Q: What is the target, and how does the starting design sit on it?

A: The target is a flagellar FlbD family protein from Terriglobia, possibly one domain of it: MIRLTRLNHASLVLNSDLIEHIDVTPDTVITLTTGQILRVRESADQVIQGIVDFRRKIFGPVESCRVCGEDPDQEVELPSSSISEEPGRID

The binder is an antibody Fv: VH: EVQLVQSGAEVKKPGASVKVSCKASGYTFTDAIISWVRQAPGQRLEWMGYIHPSDGSTKYNEKFTGRVTITRDTSASTAYMELSSLRSEDTAVYYCARTYIRKGKWTNPGLDYWGQGTLVTVSS VL: DIQMTQSPSSLSASVGDRVTITCRASQDIDYILNWYQQKPGKAPKLLLYYADDLESGVPSRFSGSGSGTDYTLTISSLQPEDFATYFCQQFEGTPWTFGGGTKVEIK

Structures here are predicted, and every outcome is computed from them, not measured. Numbering runs sequentially along each chain; residues without a VH or VL label are the target's.

CDR-H3 runs along the target's Arg41 to Ser43 loop, with backbone hydrogen bonds from VH Gly104, Lys105 and Thr107. VH Trp106 lies against Thr5, Arg41 and Glu42. VH Ile33, Thr99 and Ile101 and VL Trp96 surround Pro26. VL Tyr31, Ile32 and Tyr50 cover Leu7, while VL Asp52 and Asp53 form salt bridges with Arg41.

Q: What comes of VH histidine 52 to tyrosine, lysine 105 to histidine and threonine 107 to isoleucine?

A: The variant ranks lower than the start and has no reliable pose. VH His52 only grazes Val24, but VH Lys105 and Thr107 bond to Ser43 and Arg41. Isoleucine lacks threonine's hydroxyl, which may matter beside that polar backbone.

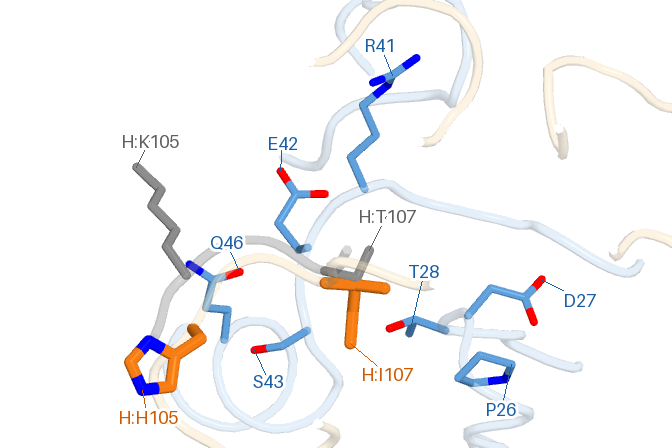
VH threonine 107 to isoleucine and lysine 105 to histidine near Arg41, Ser43 and Gln46, with old side chains gray, new ones orange and target residues blue. Throughout, dashed lines are the polar contacts of just the one model drawn; a bond that most other predictions lack is treated as absent in the text.

Q: And VH lysine 103 to serine and tryptophan 106 to serine, with VL tyrosine 50 to glutamate?

A: Binding is predicted to be far worse, with no dependable placement. VH Lys103 has no steady contact, but two interface rings disappear. Glutamate also brings negative charge where VL Tyr50, in CDR-L2, rests against Leu7, Arg41 and the acidic Asp27.

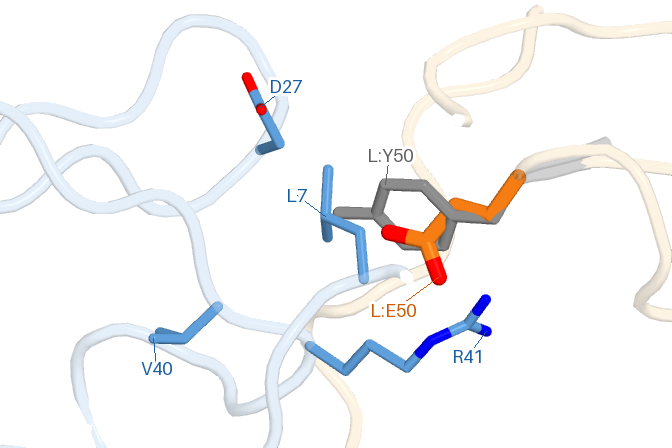
VL tyrosine 50 to glutamate, overlaid on the incumbent's pose near Leu7, Asp27 and Arg41.

Q: What about VH isoleucine 33 to leucine, with VL tyrosine 50 to phenylalanine, aspartate 52 to proline and aspartate 53 to glycine?

A: This is far inferior by the score, and its pose is uncertain. It removes both acids that pair with Arg41, including the one bonded to His9, strips the VL Tyr50 hydroxyl and reshapes a Pro26 contact. Any could contribute.

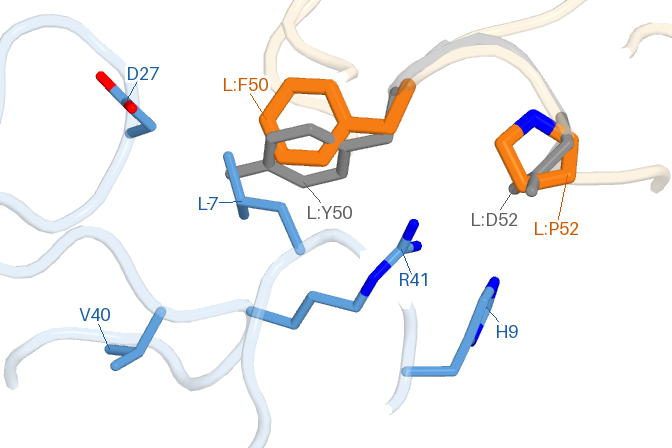
VL tyrosine 50 to phenylalanine and aspartate 52 to proline, overlaid on the incumbent's pose near Leu7, His9 and Arg41.

Q: How about VH tryptophan 106 to arginine and threonine 107 to proline, with VL isoleucine 32 to alanine and glutamate 92 to arginine?

A: The set is predicted to be harmful, and no clear pose emerges. Proline cannot donate a backbone hydrogen bond to Arg41, and alanine offers Leu7 less surface. The new arginines replace residues touching Arg41 and Arg39, so repulsion is plausible.

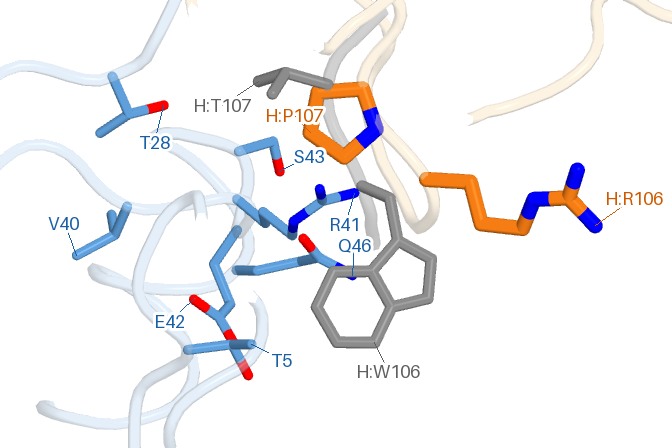
VH threonine 107 to proline and tryptophan 106 to arginine near Thr5, Arg41 and Glu42.

Q: What follows from VH tyrosine 50 to valine, with VL tyrosine 31 to arginine, tyrosine 50 to phenylalanine and glutamate 92 to valine?

A: It ranks far lower, without a trustworthy pose. VH Tyr50 only brushes Thr25, and VL Glu92 holds Arg39 through a backbone bond. Altering both VL tyrosines around Leu7 seems the likelier cost.

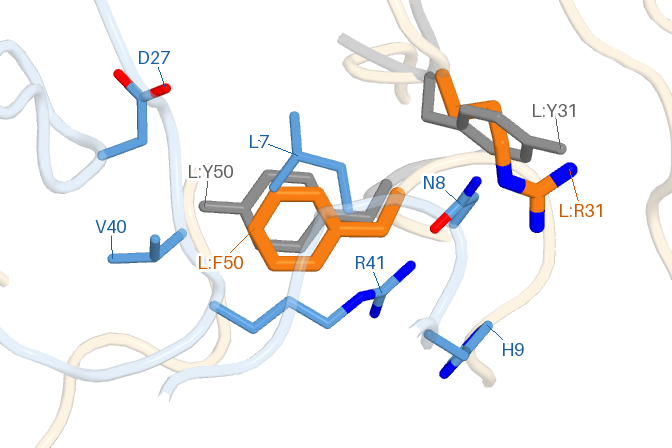
VL tyrosine 50 to phenylalanine and tyrosine 31 to arginine, overlaid on the incumbent's pose near Leu7, Asn8 and Asp27.

Q: And VH proline 109 to methionine, with VL tyrosine 50 to phenylalanine and phenylalanine 91 to tyrosine?

A: The variant is predicted to bind far worse and cannot be placed with confidence. All three positions border Asp27, VH Pro109 only lightly. The recurring loss of the VL Tyr50 hydroxyl is suspect, though removing proline could also loosen CDR-H3.

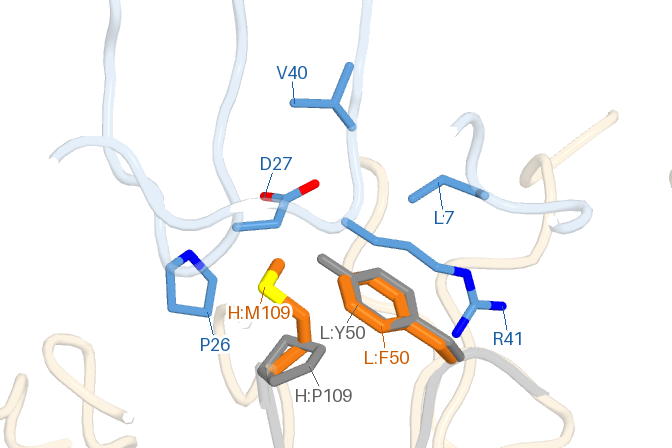
VL tyrosine 50 to phenylalanine and VH proline 109 to methionine, overlaid on the incumbent's pose near Pro26 and Asp27.

Q: What about VH glycine 104 to aspartate and proline 109 to glutamate, with VL isoleucine 32 to methionine?

A: By the score it is inferior, and the pose is unresolved. VH Gly104 bonds to Ser43, and VL Ile32 touches Leu7 and Arg39. One possible cost is the glutamate's charge near Asp27.

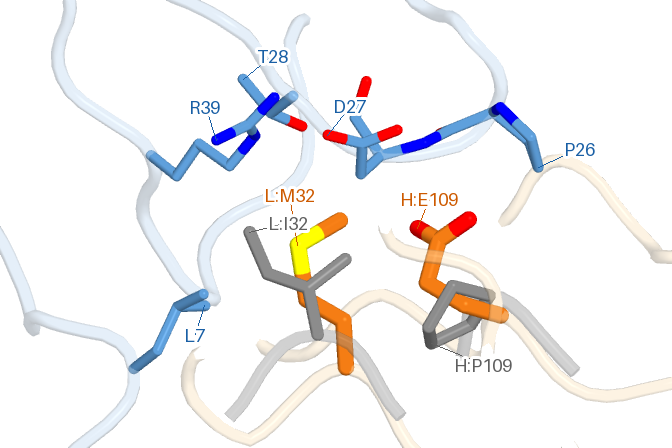
VL isoleucine 32 to methionine and VH proline 109 to glutamate near Leu7, Asp27 and Arg39.

Q: And VH lysine 105 to leucine and threonine 107 to serine, with VL aspartate 52 to asparagine and glutamate 92 to glutamine?

A: Predicted binding is worse, with no settled pose. The VH changes alter side chains resting on Gln46 and Ser43. The VL changes neutralize acids beside Arg41 and Arg39, and asparagine cannot keep the Arg41 salt bridge.

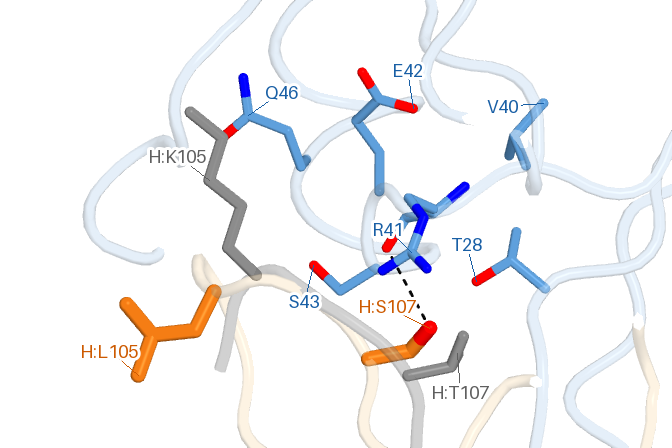
VH threonine 107 to serine and lysine 105 to leucine near Arg41, Ser43 and Gln46.

Q: What does VH lysine 103 to tyrosine do alone?

A: It is predicted to be harmless, ranking about level, so the start remains the incumbent. Lysine has no steady contact and tyrosine only skims Asp45, suggesting this side chain contributes little.

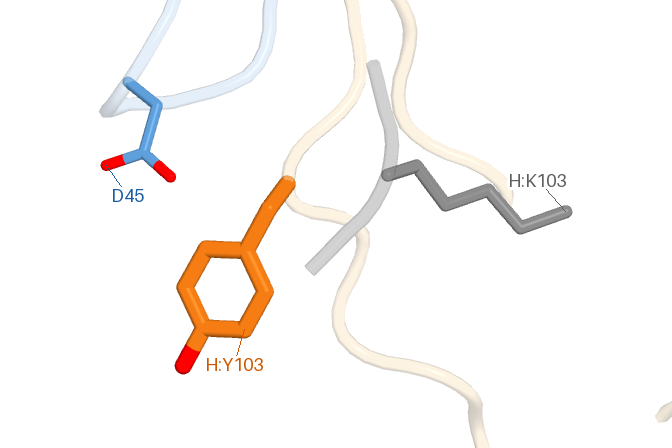
VH lysine 103 to tyrosine near Asp45.

Q: How about VH serine 54 to threonine and glycine 104 to isoleucine, with VL aspartate 53 to isoleucine?

A: This ranks higher and becomes the incumbent. VH position 54 stays out of steady contact, and VL Ile53 gives up an Arg41 salt bridge. VH Ile104 keeps the backbone bond to Ser43, VH Lys103 adds another, and VH Arg102 gains a salt bridge with Asp45. Replacing flexible glycine may steady the loop, but its effect is not isolated.

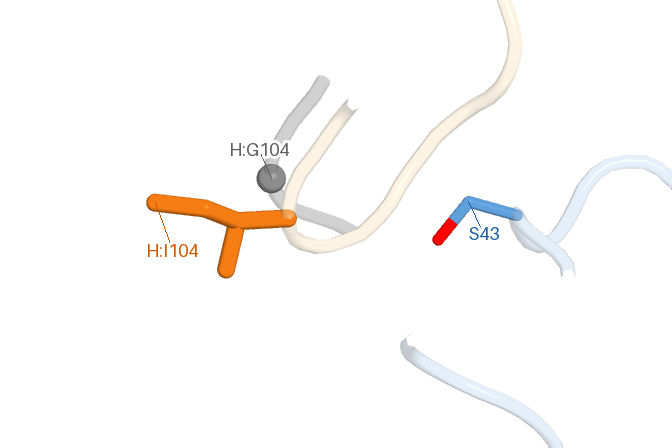
VH glycine 104 to isoleucine near Ser43.

Q: What comes of VH isoleucine 104 to leucine, with VL tyrosine 31 to lysine and tyrosine 50 to glycine?

A: It falls far below the incumbent in rank and lacks a credible pose. Leucine could in principle keep the backbone bond to Ser43, so losing two rings from the Leu7 patch is the more probable cause.

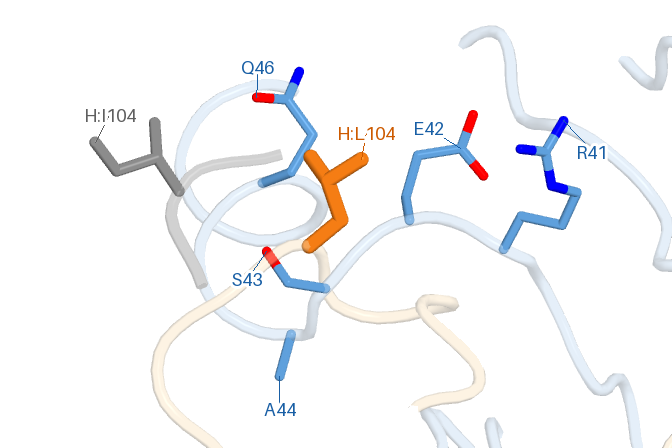
VH isoleucine 104 to leucine, overlaid on the incumbent's pose near Glu42, Ser43 and Ala44.

Q: And VH threonine 107 to asparagine alone?

A: The change is predicted to be helpful and is carried forward. In the incumbent, threonine touches Asp27 and bonds to Thr28, Arg41 and Glu42. Asparagine retains the backbone pairing with Arg41, rests on Ser43 and bonds to the Pro26 backbone, so its longer polar side chain may better bridge the two target loops. VH Lys105 gains a bond to Ser43, VH Pro109 meets Pro26 and VL Tyr50 meets Asp27, while VL Glu92 loses its Arg39 bond.

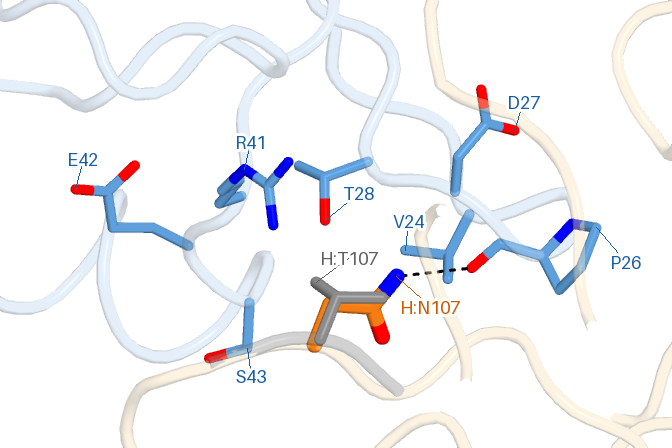
VH threonine 107 to asparagine near Pro26, Thr28, Arg41 and Ser43.

Q: What about VH lysine 103 to tyrosine, with VL isoleucine 32 to valine and isoleucine 53 to aspartate?

A: The result is superior by the score and takes over as incumbent. VH Tyr103 keeps the backbone bond to Ser43, and VL Val32 contacts Arg39 instead of Leu7. VH Asn107 trades its Pro26 bond for bonds to Thr28 and Arg41. VL Asp53 restores its salt bridge with Arg41, a plausible but unisolated source of the gain.

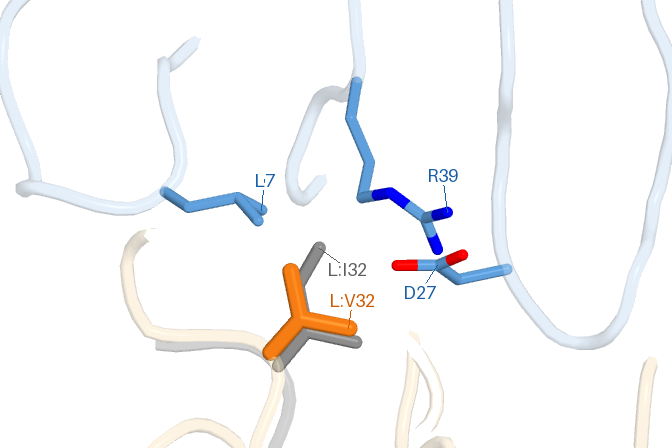
VL isoleucine 32 to valine near Leu7, Asp27 and Arg39.

Q: And VH isoleucine 101 to phenylalanine, with VL tyrosine 50 to glutamine and aspartate 52 to glutamate?

A: The predicted harm is large, and the pose is undetermined. VL Tyr50 now hydrogen-bonds to Asp27 as well as covering Leu7 and Arg41, and glutamine lacks its ring. Phenylalanine may crowd Val24, whereas VL Asp52 makes only faint contacts here.

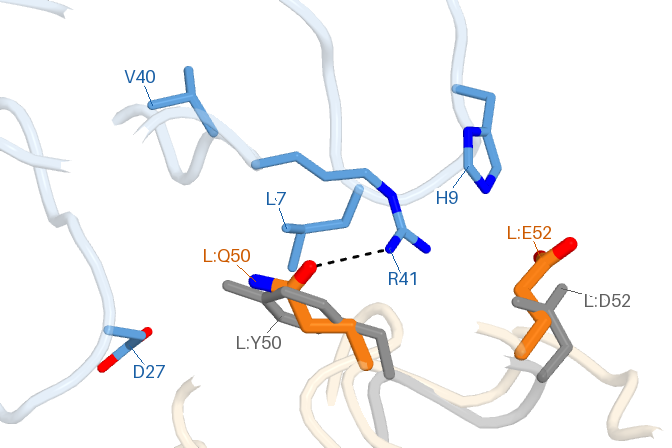
VL tyrosine 50 to glutamine and aspartate 52 to glutamate, overlaid on the incumbent's pose near Leu7, His9, Asp27 and Arg41.

Q: How about VH tyrosine 50 to threonine, proline 53 to alanine and threonine 99 to serine, with VL glutamate 92 to isoleucine?

A: The variant is predicted to bind better, and all four changes stay. VH Thr50 and Ala53 make no steady contact, and VH Ser99 still touches Pro26. VL Ile92 lies against Arg39, replacing a salt bridge and backbone bond. CDR-H3 contacts shift, with VH Asn107 regaining Pro26 and VH Ile104 releasing Ser43. These trades do not clearly explain the gain.

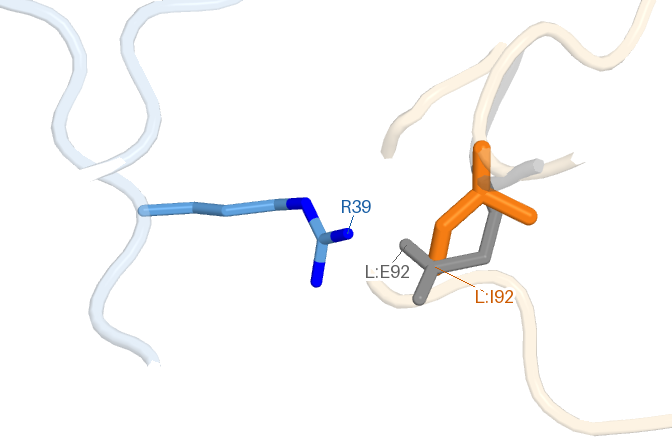
VL glutamate 92 to isoleucine near Arg39.

Q: Which design is best overall?

A: That last variant, which ranks far higher than the start and has a confidently predicted interface: VH: EVQLVQSGAEVKKPGASVKVSCKASGYTFTDAIISWVRQAPGQRLEWMGTIHATDGSTKYNEKFTGRVTITRDTSASTAYMELSSLRSEDTAVYYCARSYIRYIKWNNPGLDYWGQGTLVTVSS VL: DIQMTQSPSSLSASVGDRVTITCRASQDIDYVLNWYQQKPGKAPKLLLYYADDLESGVPSRFSGSGSGTDYTLTISSLQPEDFATYFCQQFIGTPWTFGGGTKVEIK

It carries VH Thr50, Ala53, Thr54, Ser99, Tyr103, Ile104 and Asn107, with VL Val32 and Ile92.

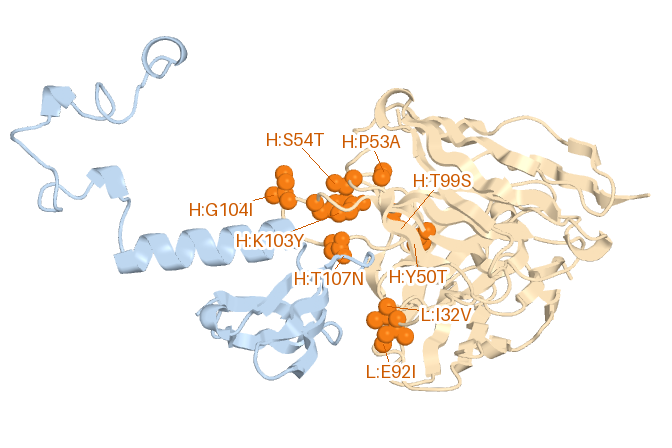
The whole final complex, target pale blue and binder pale orange, with side chains differing from the start as orange spheres.

Q: What does this target want from a binder?

A: The predictions favor a CDR-H3 backbone paired with Arg41 and Ser43, with asparagine at VH 107, the only gain traced to a single change. They favor keeping VH Trp106 against Thr5 and Arg41, VH Arg102 opposite Asp45, and mostly nonpolar side chains around Val24 and Pro26, including VH Ile33, Ile101 and Pro109 and VL Phe91 and Trp96.

Leu7 appears to suit VL Tyr31 and Tyr50, and Arg41 the acids at VL 52 and 53, although VL Asp53 is not indispensable. Arg39 accepts a nonpolar neighbor at VL 92.

Above all, the predictions argue against replacing VL Tyr50: every variant doing so ranks far lower, even with phenylalanine, though always alongside other changes. More tentatively, they disfavor proline or isoleucine at VH 107, added acids near Asp27 and added bases near Arg39 or Arg41.